This site on a PadR family transcriptional regulator is rich in aspartate and glutamate, with nonpolar side chains and exposed backbone in between. An antibody Fv has to accommodate those charges while covering the greasy surface beside them. Every structure and outcome here comes from computation, and nothing has been measured.

Target sequence: MDGHDARKPNAPCVQGRMAKFMEPCLLLLLRGQRSHGYELMERLGDLGFEGTSSDMATLYRTLRQLEDDGMVLSEWEEGSQGPKKRVYELTEDGLILLENWALVIKENRDRLARFLVKYEQ

Starting Fv: VH: EVQLVESGGGLVRPGRSLRLSCTVSGFPNVVPSISWVRQAPGKGLEWISFIRLERFGGTKEYAASVKGRFTISRDDSKNIAYLQMNSLKTEDTAVYYCTRVVTGIFSDRLRYRINVWGQGTTVTVSS VL: DIQMTQSPSSLSASVGDRVTITCRTSQDISDYLAWYQQKPGKAPKLLIFDADRLKTGVPSRFSGSGSGTVFTLTISSLQPEDFAAYYCQQTLELPITFGQGTRLEIK

In silico complex, binder last:
Amino acid sequence: MDGHDARKPNAPCVQGRMAKFMEPCLLLLLRGQRSHGYELMERLGDLGFEGTSSDMATLYRTLRQLEDDGMVLSEWEEGSQGPKKRVYELTEDGLILLENWALVIKENRDRLARFLVKYEQ
Amino acid sequence: EVQLVESGGGLVRPGRSLRLSCTVSGFPNVVPSISWVRQAPGKGLEWISFIRLERFGGTKEYAASVKGRFTISRDDSKNIAYLQMNSLKTEDTAVYYCTRVVTGIFSDRLRYRINVWGQGTTVTVSS
Amino acid sequence: DIQMTQSPSSLSASVGDRVTITCRTSQDISDYLAWYQQKPGKAPKLLIFDADRLKTGVPSRFSGSGSGTVFTLTISSLQPEDFAAYYCQQTLELPITFGQGTRLEIK
């Protein structure tokens, strides 16, 4: 009678793959400050996420989708030195999306905690 | 994904009132920043009102052409924004669009991009 | 308030033509400009934001350019579905303002 749901949920916390967790992490990093894409990748690494060889492509694809959906804005940074860089910023709706992600992640954390309590009994 | 559906348009005599509704779906349990834009027959687009996301102050703004006669409001529990139109004039005849406005979170630089348009509801003001 | 002036107000062209629509602003708006397409009886549709960024799903024959006070929308090879009205919008501040529109008609 101890059957778990035999289906594996495709939640970021359960799978641990950077591509599937990328969205909430980017929203979180952009809450604090505007950032370039390169800085975002570096800061994701500081959060302990290490990805596959296509992580920069995945990062920019995710940012583009978020921008398309109105969760992120971007602009070219003006400068007389070197190439232009794209600077990203969280929108008000993007902050709401982040907060919804936090609720889902908290719920999943609590489910995993209950599982471990039962397992250890 | 975010979708906007207007309702409440119709035929009304000058001096009367009408309330438009904008139902928001496809996103979480709040009404986003909303703008109303109208288009008179054969004319261009005219912005008329804006209400900011409640979490960020819920501030309201109006075009001079409607200030004092129109009131924008929201009910987050129902996911609906409203436009109350009082003292209607024949020149208020238009298609009224509800729009989602996307703004950045840093206060020194707000952008007012219209990300999503509703399909519009027609208001006709005539005798 | 930021005034937006489009030119031309109307334009006749043939399928396959290259057309350019200009939007001028009364003050520097950096790249805070959007372009919309509106077909008869339909809501406007976002084509380009931030002056030169193509909305996902918009055909690549559309492009935008400009910064400051002068902006252009270019359609490199007109298709039958491109005959519509086009509007620019400044996204910098309230009140939101639009250009008066450009009608693109079949010749």

H: and L: mark heavy- and light-chain residues, numbered sequentially along each chain, and residues without a prefix belong to the target. Each step is compared with the current lead, initially the starting Fv.

## Step 1: H:Arg55Ala

With H:Arg55Ala in CDR-H2, predicted binding is about the same, and the starting Fv remains the lead. Alanine gives up a salt bridge to helical Glu99, while H:Asn115 gains a hydrogen bond to the Asp68 backbone. The bridge appears dispensable in this setting.

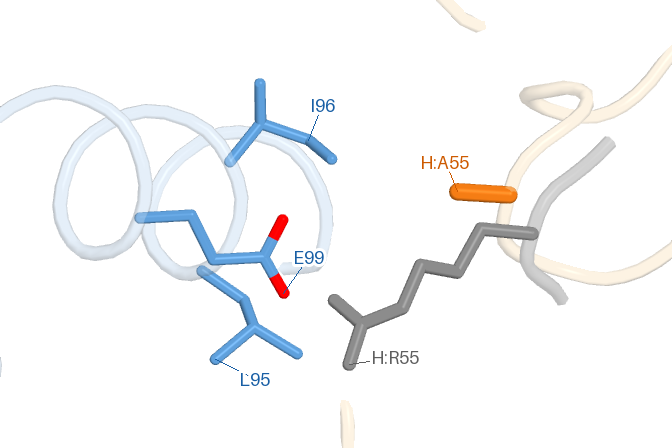
H:Arg55Ala near Leu95, Ile96 and Glu99, with the old side chain gray, the new one orange and target residues blue. Only one of the repeated predictions is pictured each time, with dashes for its possible hydrogen bonds; the text counts only contacts that most of the models share.

## Step 2: H:Arg100Leu/H:Phe106Ala/H:Arg113Tyr

The CDR-H3 variant H:Arg100Leu/H:Phe106Ala/H:Arg113Tyr is predicted to bind more weakly. Leucine cannot keep H:Arg100's salt bridge to Asp93 or its hydrogen bond to the Asp69 backbone. Alanine loses the phenylalanine's packing on Gln33, Arg34 and Glu89, and H:113 only grazes the target in either form. Either loss could explain the result.

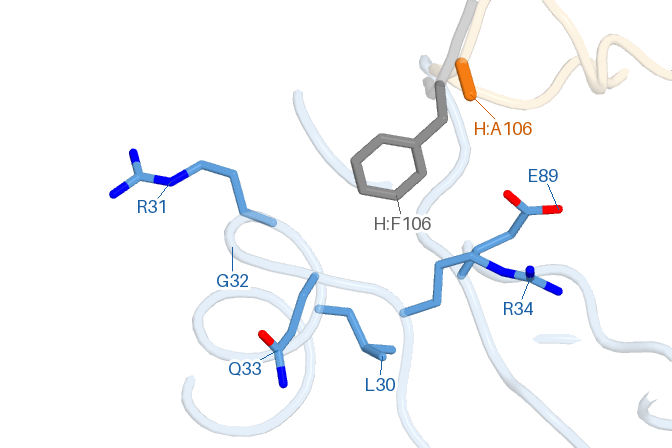
H:Phe106Ala beside Gln33, Arg34 and Glu89.

## Step 3: H:Phe27Val

H:Phe27Val in CDR-H1 is computed to be roughly neutral and is not kept. The phenyl ring lies against Asp93 and Ile96, whereas the shorter valine makes no lasting contact. This packing seems to contribute little at this stage.

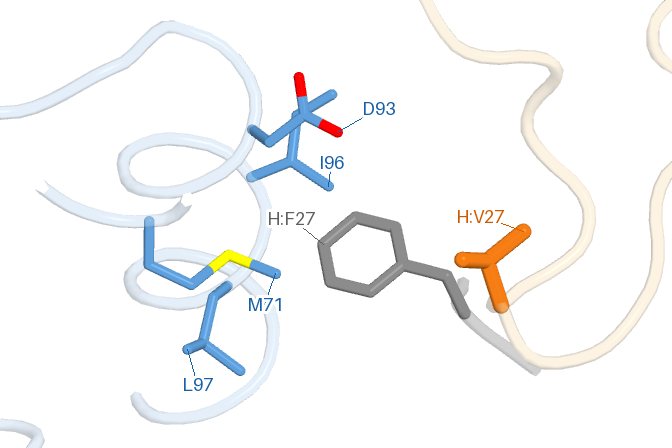
H:Phe27Val near Met71, Asp93, Ile96 and Leu97.

## Step 4: H:Arg52Asn

H:Arg52Asn in CDR-H2 comes out behind in the prediction. Arginine forms a salt bridge with Glu92, which the shorter, neutral asparagine hardly reaches. A new hydrogen bond from H:Ser33 to the same carboxylate apparently cannot replace the charge pair.

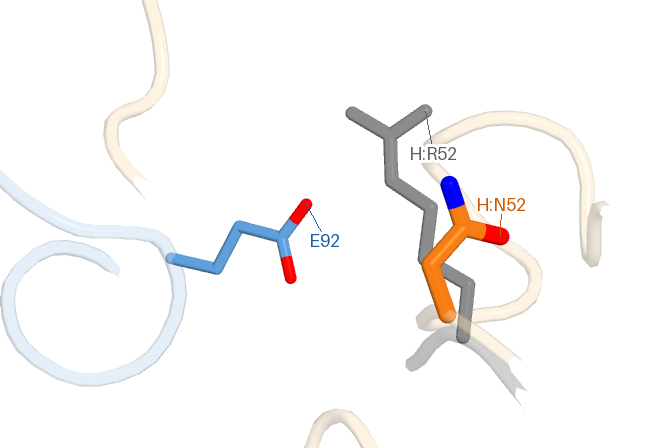
H:Arg52Asn beside Glu92.

## Step 5: H:Arg111Ser

The CDR-H3 mutant H:Arg111Ser is expected to be a weaker binder. Arginine spans a target strand, packing on Leu73, hydrogen bonding to the Ser74 backbone and pairing with Glu75. Serine merely brushes Leu73, probably lacking both the reach and the charge to engage this strand.

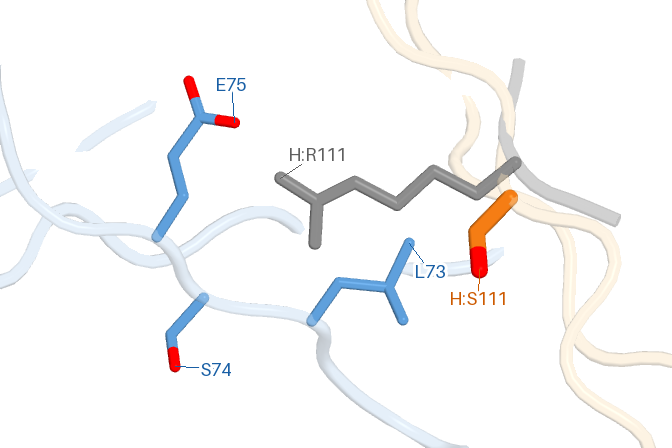
H:Arg111Ser against Leu73, Ser74 and Glu75.

## Step 6: H:Arg55Lys/H:Ile105Lys/L:Thr56Glu

H:Arg55Lys/H:Ile105Lys/L:Thr56Glu is predicted to bind more tightly and becomes the current lead. H:Lys55 keeps the Glu99 salt bridge and adds packing on Leu95. In CDR-H3, H:Lys105 retains the backbone hydrogen bond with Leu90 and trades packing on Glu92 for Leu95, a reminder that lysine's long stem can serve as a nonpolar surface. In CDR-L2, L:Glu56 gains a hydrogen bond to Gln65 but brings negative charge near Asp68. The three contributions cannot be separated.

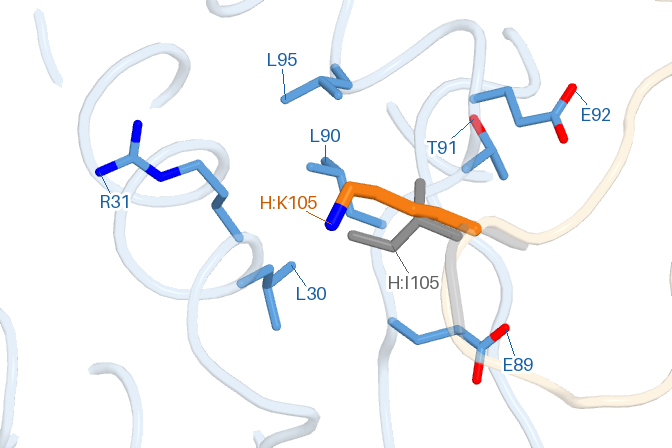
H:Ile105Lys near Leu90, Thr91, Glu92 and Leu95.

## Step 7: H:Asn115Trp

H:Asn115Trp in CDR-H3 is computed to be favorable and is carried forward. Tryptophan preserves the hydrogen bond to the Asp68 backbone and lays its ring over Gly70 and Leu73. Glycine leaves room for a flat ring to approach, so added packing is a plausible cause. Other contacts shift too: H:Pro28 reaches Leu97 and H:Asn29 bonds to Asn100, while H:Arg111 lets go of the strand.

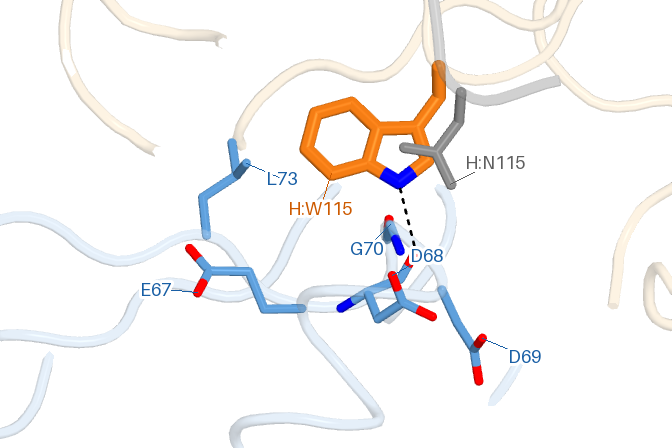
H:Asn115Trp beside Asp68, Gly70 and Leu73.

## Step 8: H:Pro28Tyr/H:Ser33Tyr/L:Phe49Tyr

H:Pro28Tyr/H:Ser33Tyr/L:Phe49Tyr falls far behind in the prediction. In CDR-H1, H:Tyr28 exchanges proline's Asn100 contact for Met71, and H:Tyr33 packs and hydrogen bonds on Glu92, which serine scarcely meets. Framework L:Tyr49 replaces packing on Glu67 with a hydrogen bond. Meanwhile H:Phe27, H:Asn29 and H:Leu53 each lose a contact with the helix running from Glu92 to Asn100. The added bulk may disturb that fit, though no single tyrosine can be blamed.

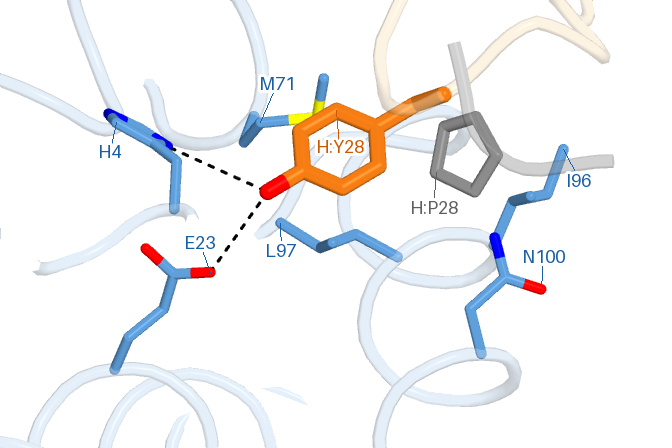
H:Pro28Tyr near Met71, Leu97 and Asn100.

## Step 9: H:Lys105Arg/H:Trp115Asn/L:Glu56Thr

H:Lys105Arg/H:Trp115Asn/L:Glu56Thr, which includes two reversions, is predicted to bind worse. Arginine keeps much of lysine's packing but loses the backbone pairing with Leu90, bonding to Glu89 instead. L:Thr56 restores its hydrogen bonds to Asp68. H:Asn115 uncovers Gly70 and Leu73, a likely cost given step 7, even though H:Arg111 returns to the strand.

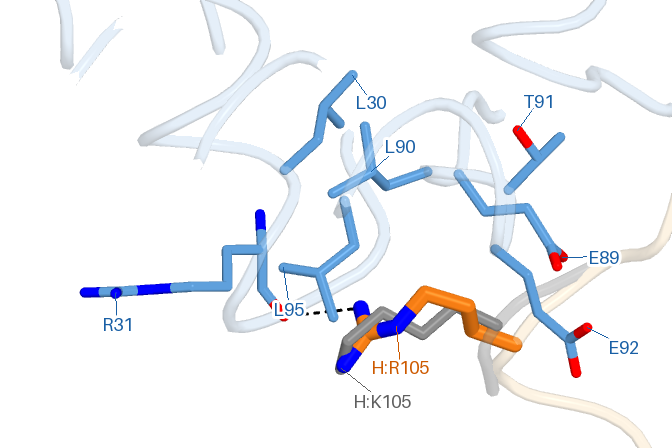
H:Lys105Arg near Glu89, Leu90, Thr91 and Leu95.

## Step 10: H:Phe27Lys/H:Pro28Ile/H:Thr103Ser

The combination H:Phe27Lys/H:Pro28Ile/H:Thr103Ser is computed to be unfavorable. H:Lys27 leaves Asp93 and Ile96 to form salt bridges with Glu23 and Asp69, and H:Ile28 moves from Leu97 and Asn100 to Met71. In CDR-H3, H:Ser103 keeps threonine's backbone bond to Glu92 but loses its packing. The new charge pairs seem not to repay the lost helix contacts.

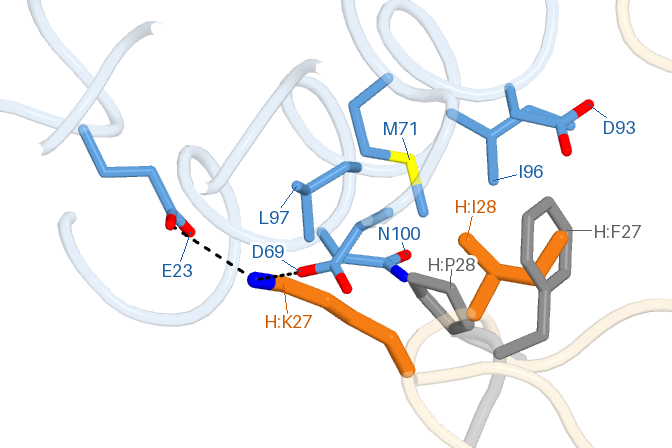
H:Phe27Lys/H:Pro28Ile near Glu23, Asp69, Met71 and Leu97.

## Step 11: H:Phe106Ile/H:Arg113Tyr/L:Tyr32Phe

H:Phe106Ile/H:Arg113Tyr/L:Tyr32Phe is expected to be a stronger binder and takes over as the current lead. Phenylalanine at H:106 rests on Gly32, Gln33 and Glu89, whereas isoleucine pairs its backbone with Leu90 and packs on Leu90, Thr91 and Glu92. H:Lys105 now reaches Leu73 and Glu89 and forms a salt bridge with Glu75. H:113 packs on Leu73 either way, and L:32 in CDR-L1 has no stable contact before or after. The repositioned CDR-H3 is a plausible explanation, but no mutation is tested alone.

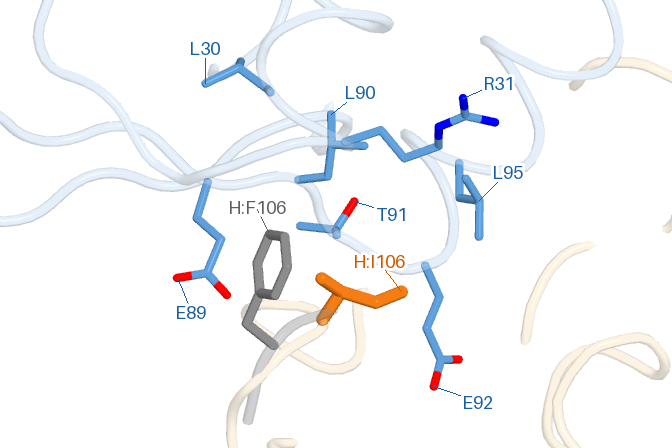
H:Phe106Ile beside Glu89, Leu90, Thr91 and Glu92.

## Step 12: H:Arg100Gln/L:Arg53Gln/L:Glu56Gly

H:Arg100Gln/L:Arg53Gln/L:Glu56Gly is predicted to bind far more weakly. H:Gln100 reduces the Asp93 salt bridge to a hydrogen bond and loses the Asp69 backbone. In CDR-L2, L:Gln53 gives up the Glu67 salt bridge and the Ser74 hydrogen bond, while L:Gly56 keeps only its backbone bond to Asp68. The bridge from H:Lys105 to Glu75 also goes. Losing several charge pairs on so acidic a surface probably explains much of the drop.

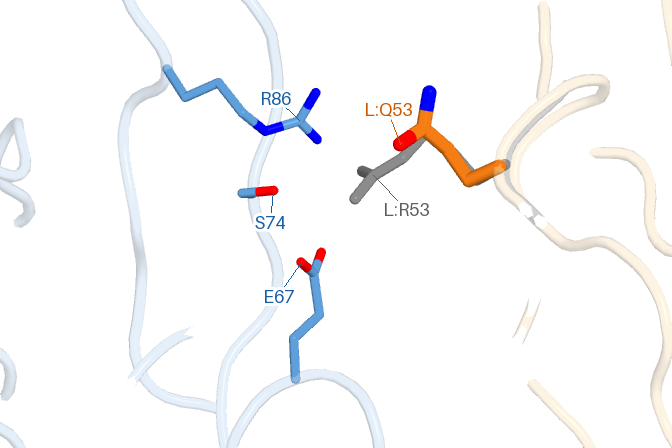
L:Arg53Gln near Glu67, Ser74 and Arg86.

## Step 13: H:Ser33Lys

H:Ser33Lys is computed to be strongly unfavorable. Serine sits at the margin of Glu92, but the lysine variant yields no reliable model of the complex, so its contacts cannot explain the result. Together with the tyrosine in step 8, this tentatively suggests limited room here, even for a complementary charge.

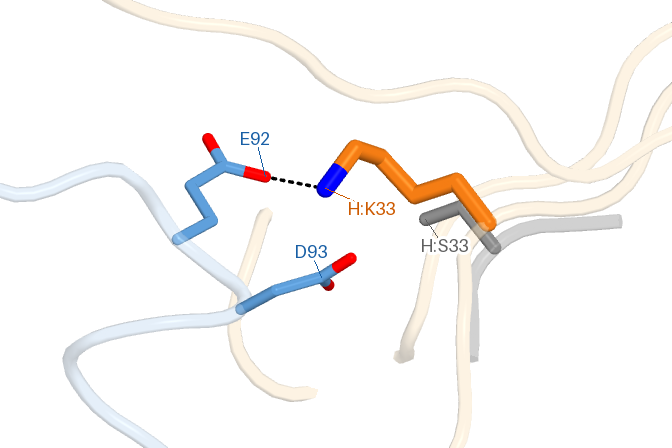
H:Ser33Lys with Glu92 and Asp93.

## Step 14: H:Val102Thr

The prediction puts H:Val102Thr in CDR-H3 behind the current lead. Threonine keeps valine's packing on Gly70 and Thr91 and adds a hydrogen bond to Asp93, but H:Trp115 loses contact with Leu73. The cost of shielding a hydroxyl from water may exceed what the new bond returns.

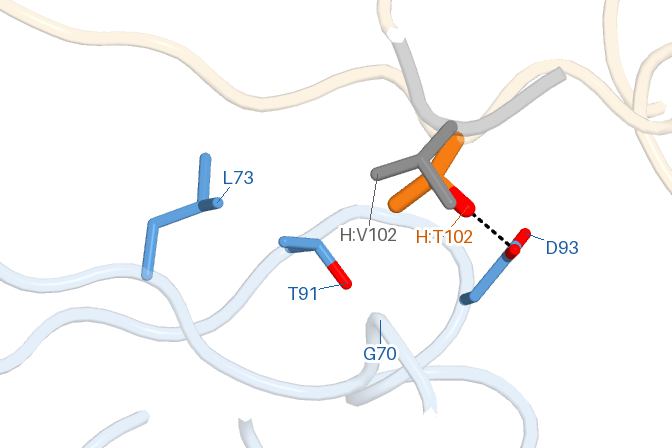
H:Val102Thr near Gly70, Leu73, Thr91 and Asp93.

## Step 15: H:Phe56Met

H:Phe56Met in CDR-H2 is predicted to bind worse. Phenylalanine covers Glu92, Leu95 and Ile96, while methionine misses Ile96. H:Pro28 also loses Ile96, and H:Lys105 loses Leu73 and Glu75. A broad, rigid ring appears to suit this helix face better than a flexible chain.

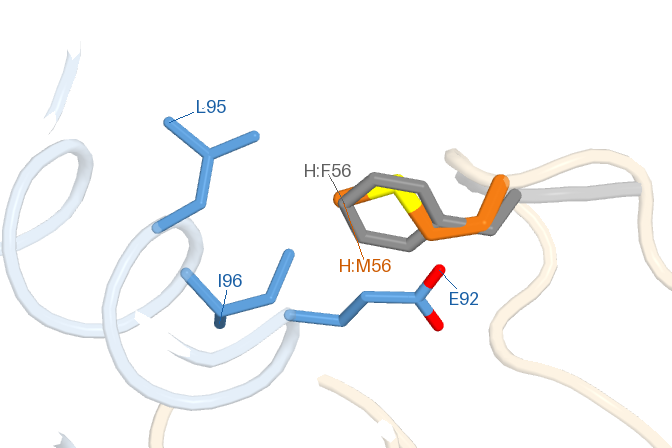
H:Phe56Met against Glu92, Leu95 and Ile96.

## The resulting design

The best design is the lead from step 11, predicted to bind far better than the start, with a confidently modelled interface. It carries H:Arg55Lys/H:Ile105Lys/H:Phe106Ile/H:Arg113Tyr/H:Asn115Trp/L:Tyr32Phe/L:Thr56Glu.

Final Fv: VH: EVQLVESGGGLVRPGRSLRLSCTVSGFPNVVPSISWVRQAPGKGLEWISFIRLEKFGGTKEYAASVKGRFTISRDDSKNIAYLQMNSLKTEDTAVYYCTRVVTGKISDRLRYYIWVWGQGTTVTVSS VL: DIQMTQSPSSLSASVGDRVTITCRTSQDISDFLAWYQQKPGKAPKLLIFDADRLKEGVPSRFSGSGSGTVFTLTISSLQPEDFAAYYCQQTLELPITFGQGTRLEIK

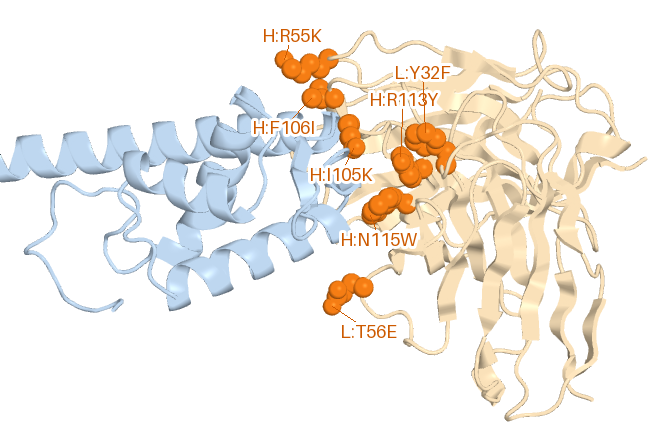
The whole final complex, with the target pale blue, the binder pale orange and side chains that differ from the start as orange spheres.

## What this target wants

The predictions favor long, positive side chains placed at particular carboxylates. Single mutations support H:Arg52 at Glu92 and a cation at Glu75, supplied first by H:Arg111 and finally by H:Lys105. H:Arg100 at Asp93 and L:Arg53 at Glu67 also look important, though both are changed only in combinations. L:Lys55 pairs with Asp68 but is untested, and the Glu99 bridge appears optional.

Between the charges, the models favor close nonpolar packing: tryptophan at H:115 over Gly70 and Leu73, phenylalanine at H:56 on Leu95 and Ile96, and valine at H:102 on Gly70 and Thr91. The favored CDR-H3 arrangement also pairs its backbone with Leu90, through H:Ile106 in the final design.

The predictions argue against large side chains at H:33, a hydroxyl at H:102 and neutralizing the arginines that pair with Glu92, Asp93 and Glu67. They also favor keeping H:Pro28, although both replacements come with other mutations. An extra hydrogen bond or salt bridge does not reliably improve predicted binding when existing packing is lost.